# Side chains at the interface of a PilZ domain minibinder

The starting design is a 66-residue helical minibinder that rests against the strands and adjoining loops of its target, a PilZ domain-containing protein from Sphingomonas.

Target sequence: MDGFSGDAKGAPNSSPSDQRAHERNPALLMAMLQLEDDDEGPQQVRIRNLSERGLMAEPGYPVSVGTVAVLDLPGVGAVQGKVAWSAEGRIGIALDDSIDPAAVQAAGDS

Starting design: NPNDFVDFFREFLQWLAEQYSPEELIKRLEETRSQMEEFLRENDDEEAREMLEIVREFLERVRRQQ

Predicted starting complex, target first:
């Protein structure tokens, strides 16, 4: 069982040396995640990217497709969606309702 | 931009392609394709259909280069 961080070849996927200015690189965006019927309970996870209708979160373990997910996003509060895919400790969540990514990003920066 | 979710997913696929050999990449992409096919059997989501098409095209490309 290497689902925590052992399965990932994660070291090569971090490239902060892409020379972007600090103020344009996203700060670490964290959100509380609760997966329906998950024994782990609410947990803080990294949000890798987000849009109006979707986001990639990193719980660090596989999650079944169709699992209902609730996230508490900075700036917008509770949002709900379903897991559309799970790979490499990351999950893609298709949101039930659109959000404003700029509002989330602004709150995360403060 | 209404295509942000698709762009987000395309970037993830490109990241996967940088991490793995073609053989391992194909295995992982096939798993992702299967998950998305399962999702779409129960969920009517236009963006998920676009993403599934992208995975299928990516798989075809990787297989041809092998």

The binder's first helix lays Phe5, Phe8, Phe9 and Phe12 across a surface that includes the target's Ser51, Met56 and Trp85. Binder residues Trp15, Leu16, Tyr20 and Arg28 gather around the target's Glu88. From the second helix, Gln35, Met36 and Phe39 meet the target's Val65 and its strand from Lys82 to Ser86.

All structures and binding outcomes here are computed predictions, and none has been measured. Each trial mutates the binder and is compared with the best design so far.

## Trial 1: F12Y

Phe12, in the binder's first helix, packs against the target's Trp85, Ala87 and Arg90. Tyrosine keeps the ring and adds a hydroxyl.

The mutation is predicted to be damaging, and the variant cannot be placed on the target with confidence. The hydroxyl may lack room or a hydrogen-bonding partner.

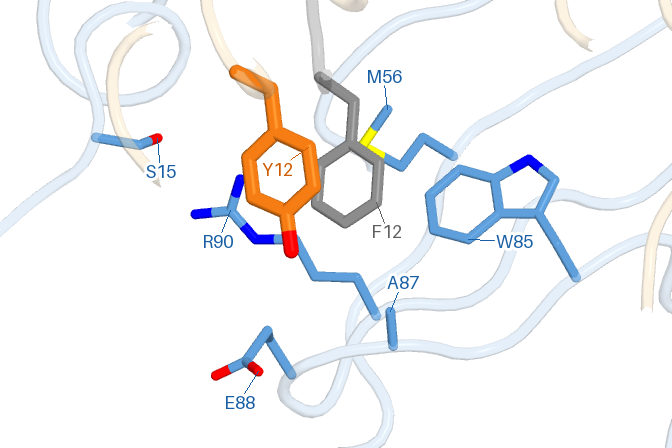
F12Y beside the target's Trp85, Ala87, Glu88 and Arg90, with the old side chain gray, the new one orange and target residues blue. Here and below, any dashes link polar atoms that lie close in one sampled model; the text counts only contacts that most of the models share.

## Trial 2: F9Q

Phe9, one turn earlier, lies against the target's Trp85. F9Q exchanges its ring for a flexible side chain ending in an amide.

Predicted binding is much weaker, with no reliable bound structure. A polar amide is probably a poor substitute for a broad nonpolar face against tryptophan.

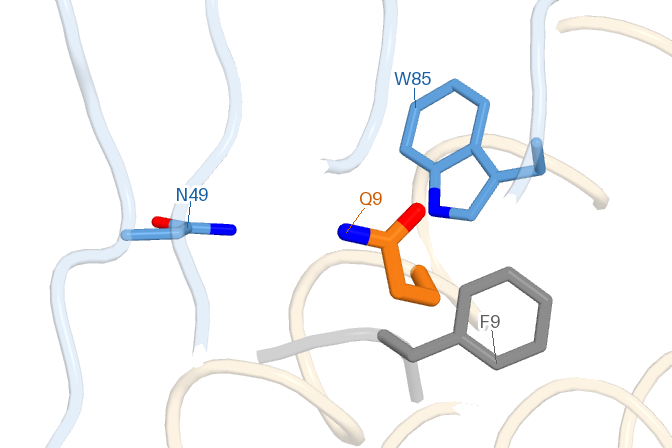
F9Q with the target's Asn49 and Trp85.

## Trial 3: F5I+E47G

The binder's Phe5 rests on the target's Ser51 and Gly54, while Glu47, in the third helix, only grazes the target's Arg53. They become isoleucine and glycine.

The pair comes out behind in the prediction. The binder shifts, and Ile5 meets the target's Gly54, Ala84 and Ala94, with a backbone hydrogen bond to Trp85. Gly47 makes no lasting contact. Binder Asp4 gains a hydrogen bond to target Ser51, and binder Met51 reaches target Trp85, but Tyr20 loses the target's Glu88 and Gln35 loses its Val65. The new contacts apparently fail to repay these losses, and either mutation could be responsible.

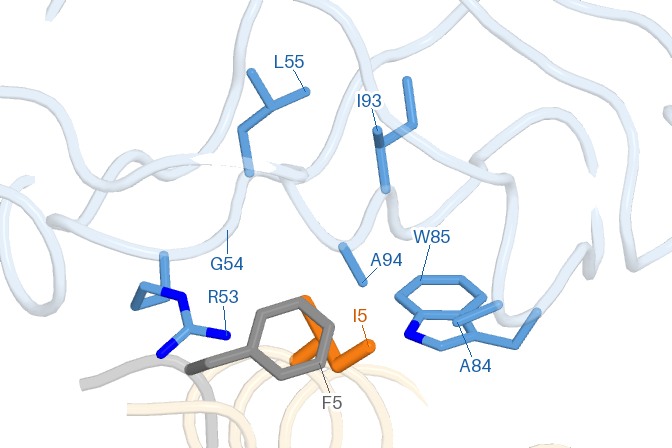
F5I with the target's Gly54, Ala84, Trp85 and Ala94.

## Trial 4: F5S

Here Phe5 alone changes, replacing the ring that covers the target's Ser51 and Gly54 with a small, polar serine.

This variant is inferior by the score, and its placement is uncertain. Serine is probably too short and too polar to cover the same surface.

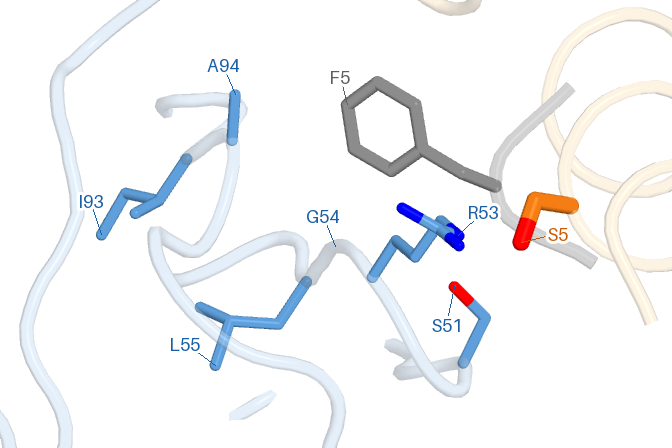
F5S laid onto the earlier design's pose, near the target's Ser51, Gly54 and Leu55.

## Trial 5: E38Q

Glu38, in the binder's second helix, makes only glancing contact with the target's Val65. Glutamine has nearly the same shape without the charge.

The change is predicted to be advantageous, and E38Q is carried forward. Gln38 now packs against Val65. A neutral amide is easier to withdraw from water than a carboxylate, which may let it settle beside the nonpolar valine.

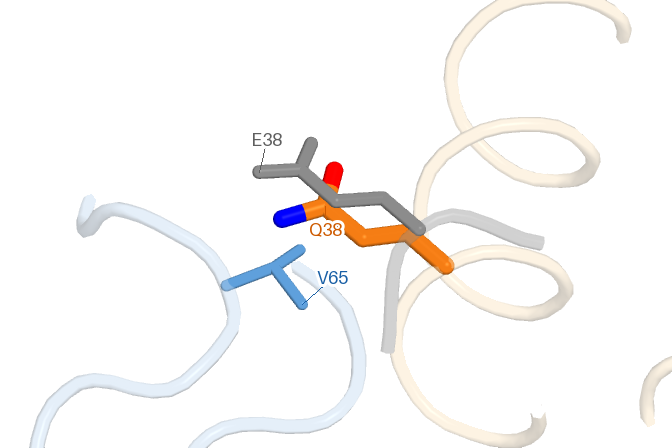
E38Q beside the target's Val65.

## Trial 6: F9Y+R28H

The binder's Phe9 touches the target's Trp85, and its Arg28 forms a salt bridge with the target's Glu88. This trial adds a hydroxyl to the first and replaces the second with histidine.

The variant falls far behind in the prediction and has no dependable docking position. Histidine is shorter than arginine and usually neutral, so it may lose the salt bridge, while the hydroxyl may disturb the packing on Trp85. The two effects cannot be separated.

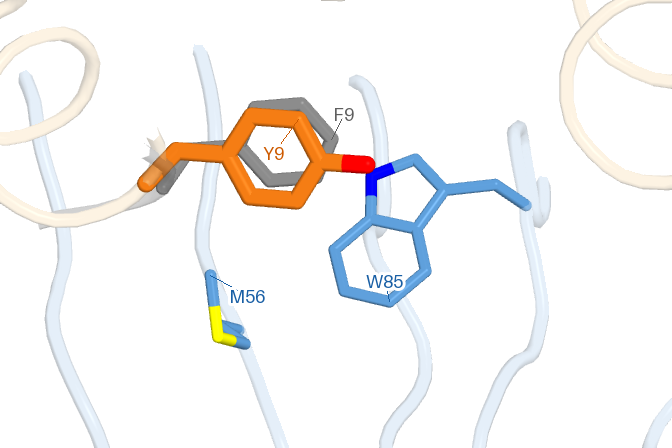
F9Y laid onto the earlier design's pose, with the target's Met56 and Trp85.

## Trial 7: F5Y+D45Y

In the best design so far, Phe5 contacts the target's Asn49, Leu50, Ser51, Gly54 and Leu55. Asp45, in a binder loop, brushes the target's Arg53 and Ala94. Both become tyrosine.

Together they are predicted to be severely damaging, and no trustworthy complex emerges. The cause could be a poorly accommodated hydroxyl at position 5, a bulky ring replacing the loop's charge, or both.

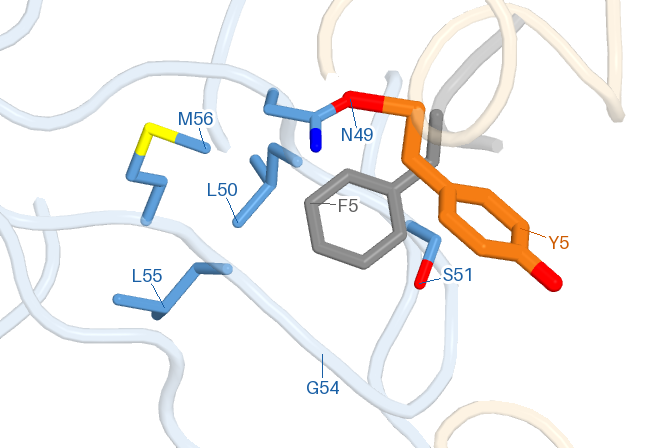
F5Y among the target's Asn49, Leu50, Ser51, Gly54, Leu55 and Met56.

## Trial 8: D45V

The binder's Asp45, with its faint contacts to the target's Arg53 and Ala94, now changes alone to a branched, nonpolar valine.

Predicted binding is far weaker, and the bound arrangement is unresolved. Such slight contacts do not explain so large an effect. Aspartate may help shape the loop or attract Arg53, and its loss could also have contributed in trial 7.

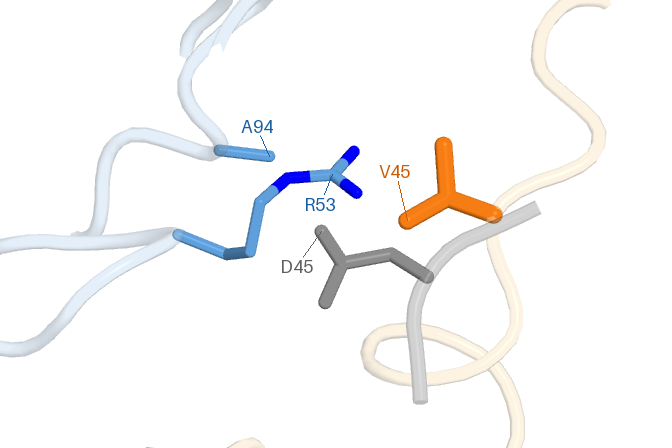
D45V near the target's Arg53 and Ala94.

## Trial 9: F8L+F12L

The binder's Phe8 packs against the target's Arg48, Asn49 and Met56, while Phe12 now touches Trp85, Ala87, Glu88 and Arg90 of the target. Leucine keeps both positions nonpolar but removes their rings.

The double mutant is markedly inferior by the score and cannot be positioned reliably. Each ring lies beside a target arginine, where a flat face may pack better than a smaller, branched group. The trial does not show which replacement costs more.

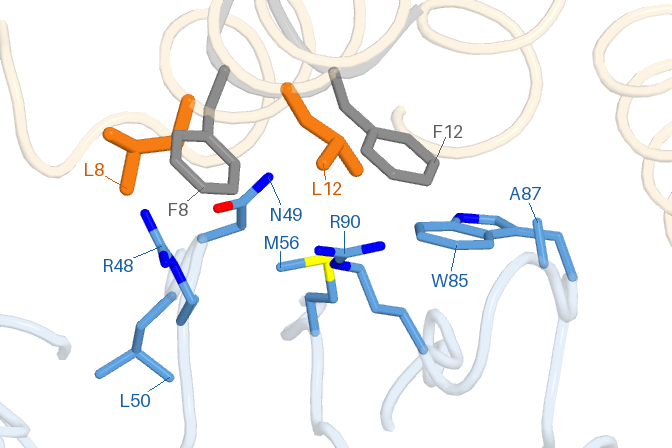
F8L and F12L with the target's Arg48, Asn49, Met56, Trp85, Ala87 and Arg90.

## Trial 10: D4T

Asp4, near the start of the binder's first helix, skims the target's Asn49. Threonine removes its charge and adds a branch next to the backbone.

D4T comes out behind in the prediction. Thr4 touches Asn49 just as lightly, so the contacts offer no explanation. Aspartate often stabilizes the first turn of a helix, and that may matter here.

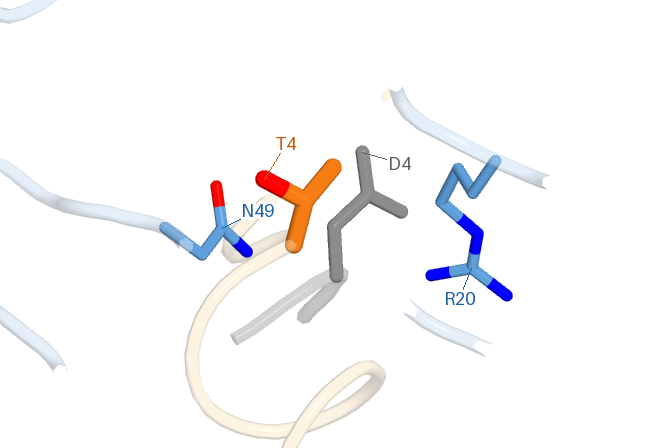
D4T with the target's Arg20 and Asn49.

## Trial 11: F12M

Methionine, flexible and nonpolar, replaces the Phe12 ring that sits against the target's Trp85, Ala87, Glu88 and Arg90.

The prediction shows much weaker binding and no well-defined complex. Hydrophobicity alone seems insufficient. Together with F12Y, this suggests that the site favors a flat ring without a polar tip.

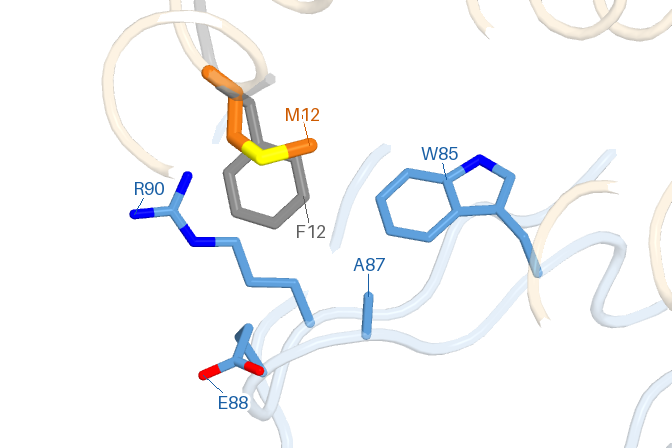
F12M laid onto the earlier design's pose, with the target's Trp85, Ala87, Glu88 and Arg90.

## Trial 12: F12Y+F39Y

Two binder rings gain a hydroxyl: Phe12, beside the target's Trp85 and Arg90, and Phe39, which contacts the target's Val65, Lys82, Val83, Ala84 and Ala94.

The combination is predicted to be very damaging, leaving the binder's position in doubt. The largely nonpolar patch under Phe39 may suit a hydroxyl poorly. However, F12Y is already unfavorable alone in the starting design, so the share due to F39Y is unknown.

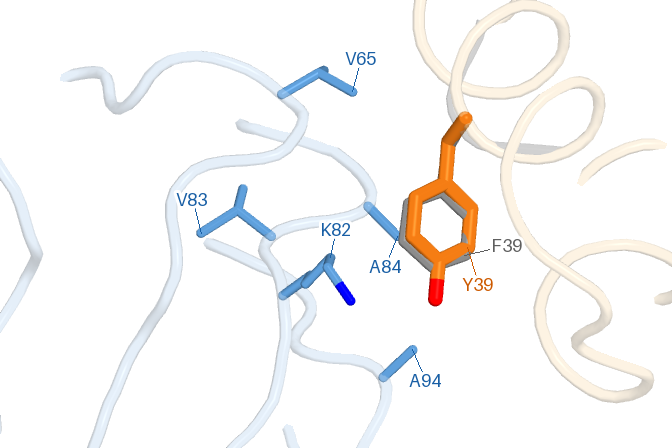
F39Y laid onto the earlier design's pose, with the target's Val65, Lys82, Val83, Ala84 and Ala94.

## Trial 13: D4Q+Q35A

The binder's Asp4, in light contact with the target's Asn49, becomes glutamine. Gln35, which packs against the target's Val65 and Trp85 and hydrogen-bonds to the backbone of Ser86, is cut back to alanine.

This pair comes out well behind in the prediction, without a credible bound structure. Alanine cannot make that side-chain hydrogen bond, a plausible cause. Yet replacing Asp4 is also unfavorable in trial 10, so both mutations may contribute.

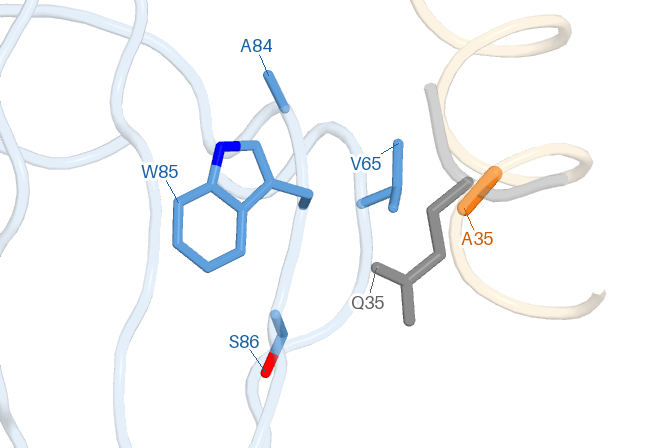
Q35A laid onto the earlier design's pose, with the target's Val65, Ala84, Trp85 and Ser86.

## Trial 14: F5T+M36F

Threonine replaces the binder's Phe5, which covers the target's Asn49 to Ser51, Gly54 and Leu55. Phenylalanine replaces Met36, which leans on the target's Trp85.

By the score the variant is greatly inferior, and its placement is unreliable. Threonine may leave surface uncovered, as serine probably does, and a rigid ring at position 36 may crowd Trp85. Neither effect is isolated.

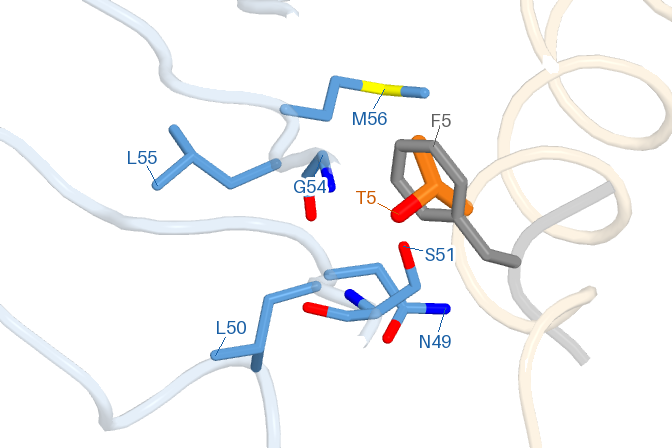
F5T laid onto the earlier design's pose, near the target's Asn49, Leu50, Ser51, Gly54 and Leu55.

## Trial 15: T32L

Thr32, in the binder's second helix, hardly reaches the target's Trp85 and Ala87. Leucine is longer and has no hydroxyl.

Predicted binding is much stronger, and T32L joins E38Q in the best design so far. Leu32 packs against Trp85, and the binder's Gln35 gains packing against the target's Ser86. Leucine probably fills space that threonine leaves open beside the tryptophan, and its greater preference for helices may also help.

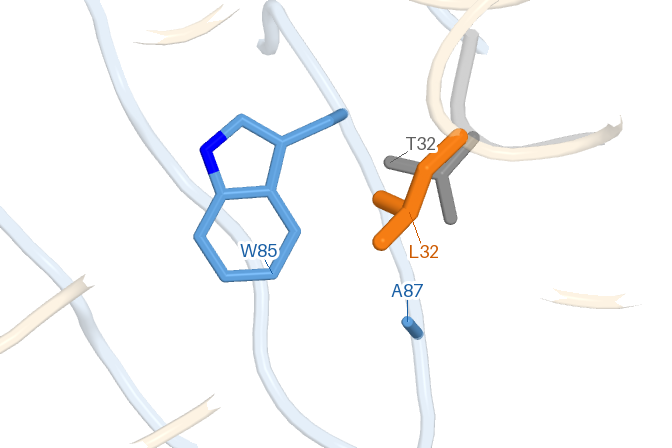
T32L with the target's Trp85 and Ala87.

## Trial 16: F5M+M36L

The binder's Phe5, lying over the target's Asn49 to Ser51, Gly54 and Leu55, becomes methionine. Met36, against the target's Trp85, becomes leucine.

The pair comes out ahead in the prediction, and both mutations are kept. Met5 retains the ring's contacts except Gly54, while Leu36 touches the target's Ala84 as well as Trp85. A salt bridge that the preceding design makes between binder Asp45 and target Arg53 is lost. Closer packing at position 36 could explain the gain, but the credit belongs to the pair.

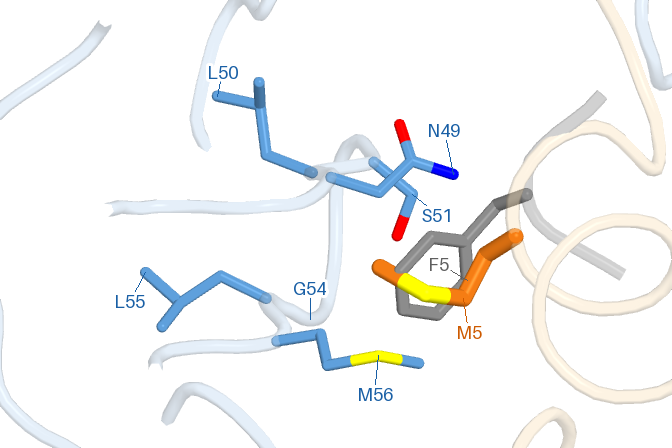
F5M with the target's Asn49, Leu50, Ser51, Gly54 and Leu55.

## Trial 17: M5F+R28K

Met5, which touches the target's Asn49, Leu50, Ser51 and Leu55, returns to phenylalanine. The binder's Arg28, paired with the target's Glu88, becomes lysine.

These mutations are predicted to be tolerated, with little overall change, so the best design so far keeps Met5 and Arg28. Phe5 adds contacts with the target's Gly54 and Met56, and Lys28 preserves the salt bridge. Both exchanges appear to conserve the useful chemistry, although opposing effects could be cancelling.

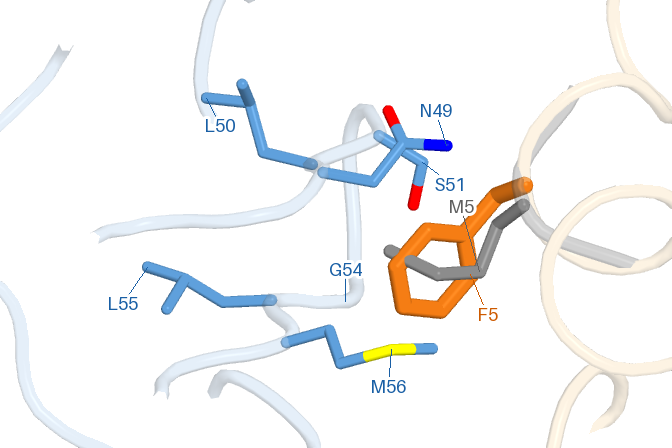
M5F with the target's Asn49, Leu50, Ser51, Gly54, Leu55 and Met56.

## Trial 18: F39L

The binder's Phe39 spans the target's Val65, Lys82, Val83, Ala84 and Ala94. Leucine offers a smaller nonpolar side chain.

The mutation is predicted to be highly damaging. Leu39 keeps only the Val65 contact, and the binder shifts. Met5 trades the target's Asn49 and Leu50 for Ile93, while Phe8 trades the target's Arg48 for Leu50. The full ring seems necessary to span this patch and hold the distant first helix in position.

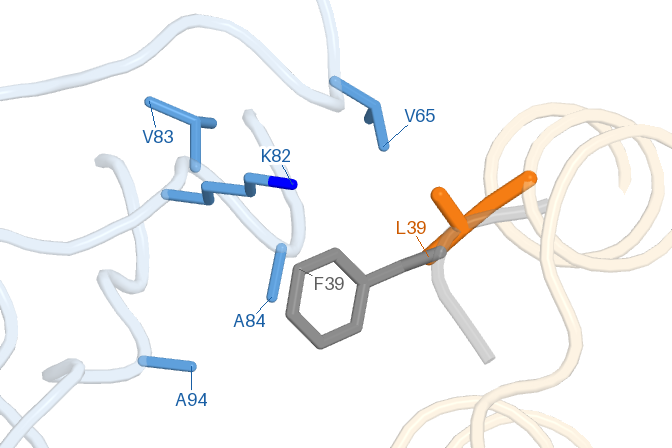
F39L with the target's Val65, Lys82, Val83, Ala84 and Ala94.

## What the target wants from a binder

The best design overall comes from trial 16 and carries F5M+T32L+M36L+E38Q. Its predicted binding is far stronger than that of the starting design, and its interface is modelled with confidence.

Final design: NPNDMVDFFREFLQWLAEQYSPEELIKRLEELRSQLEQFLRENDDEEAREMLEIVREFLERVRRQQ

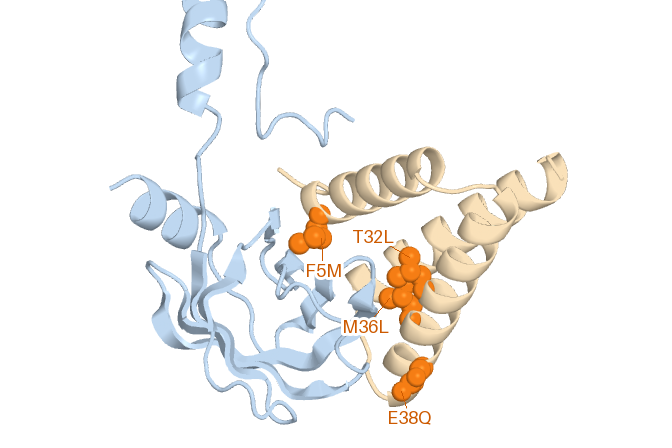
The final complex, with the target pale blue, the binder pale orange and side chains that differ from the start as orange spheres.

The predictions favor nonpolar packing around the target's Trp85, supplied by the binder's Phe9, Phe12, Leu32 and Leu36. They prefer phenylalanine at positions 9 and 12, and at position 39 over the target's Val65 and Lys82 to Ala84. Position 5 accepts a large nonpolar side chain, methionine or phenylalanine. Phe8 is retained against the target's Arg48 and Met56, although it is never tested alone.

Polar contacts border this core. The favored design uses the binder's Gln35 to bond to the target's Ser86 backbone, and a neutral Gln38 beside the target's Val65. The target's Glu88 receives a hydrogen bond from Tyr20 and a salt bridge from a long, positive side chain at binder position 28, while the binder's Glu47 hydrogen-bonds to the target's Ser51.

The predictions argue against small or polar replacements for the interface rings, a hydroxyl on Phe12, and nonaromatic substitutes at positions 12 and 39. They also favor keeping the binder's Asp4 and Asp45, since even residues with little target contact can be costly to replace.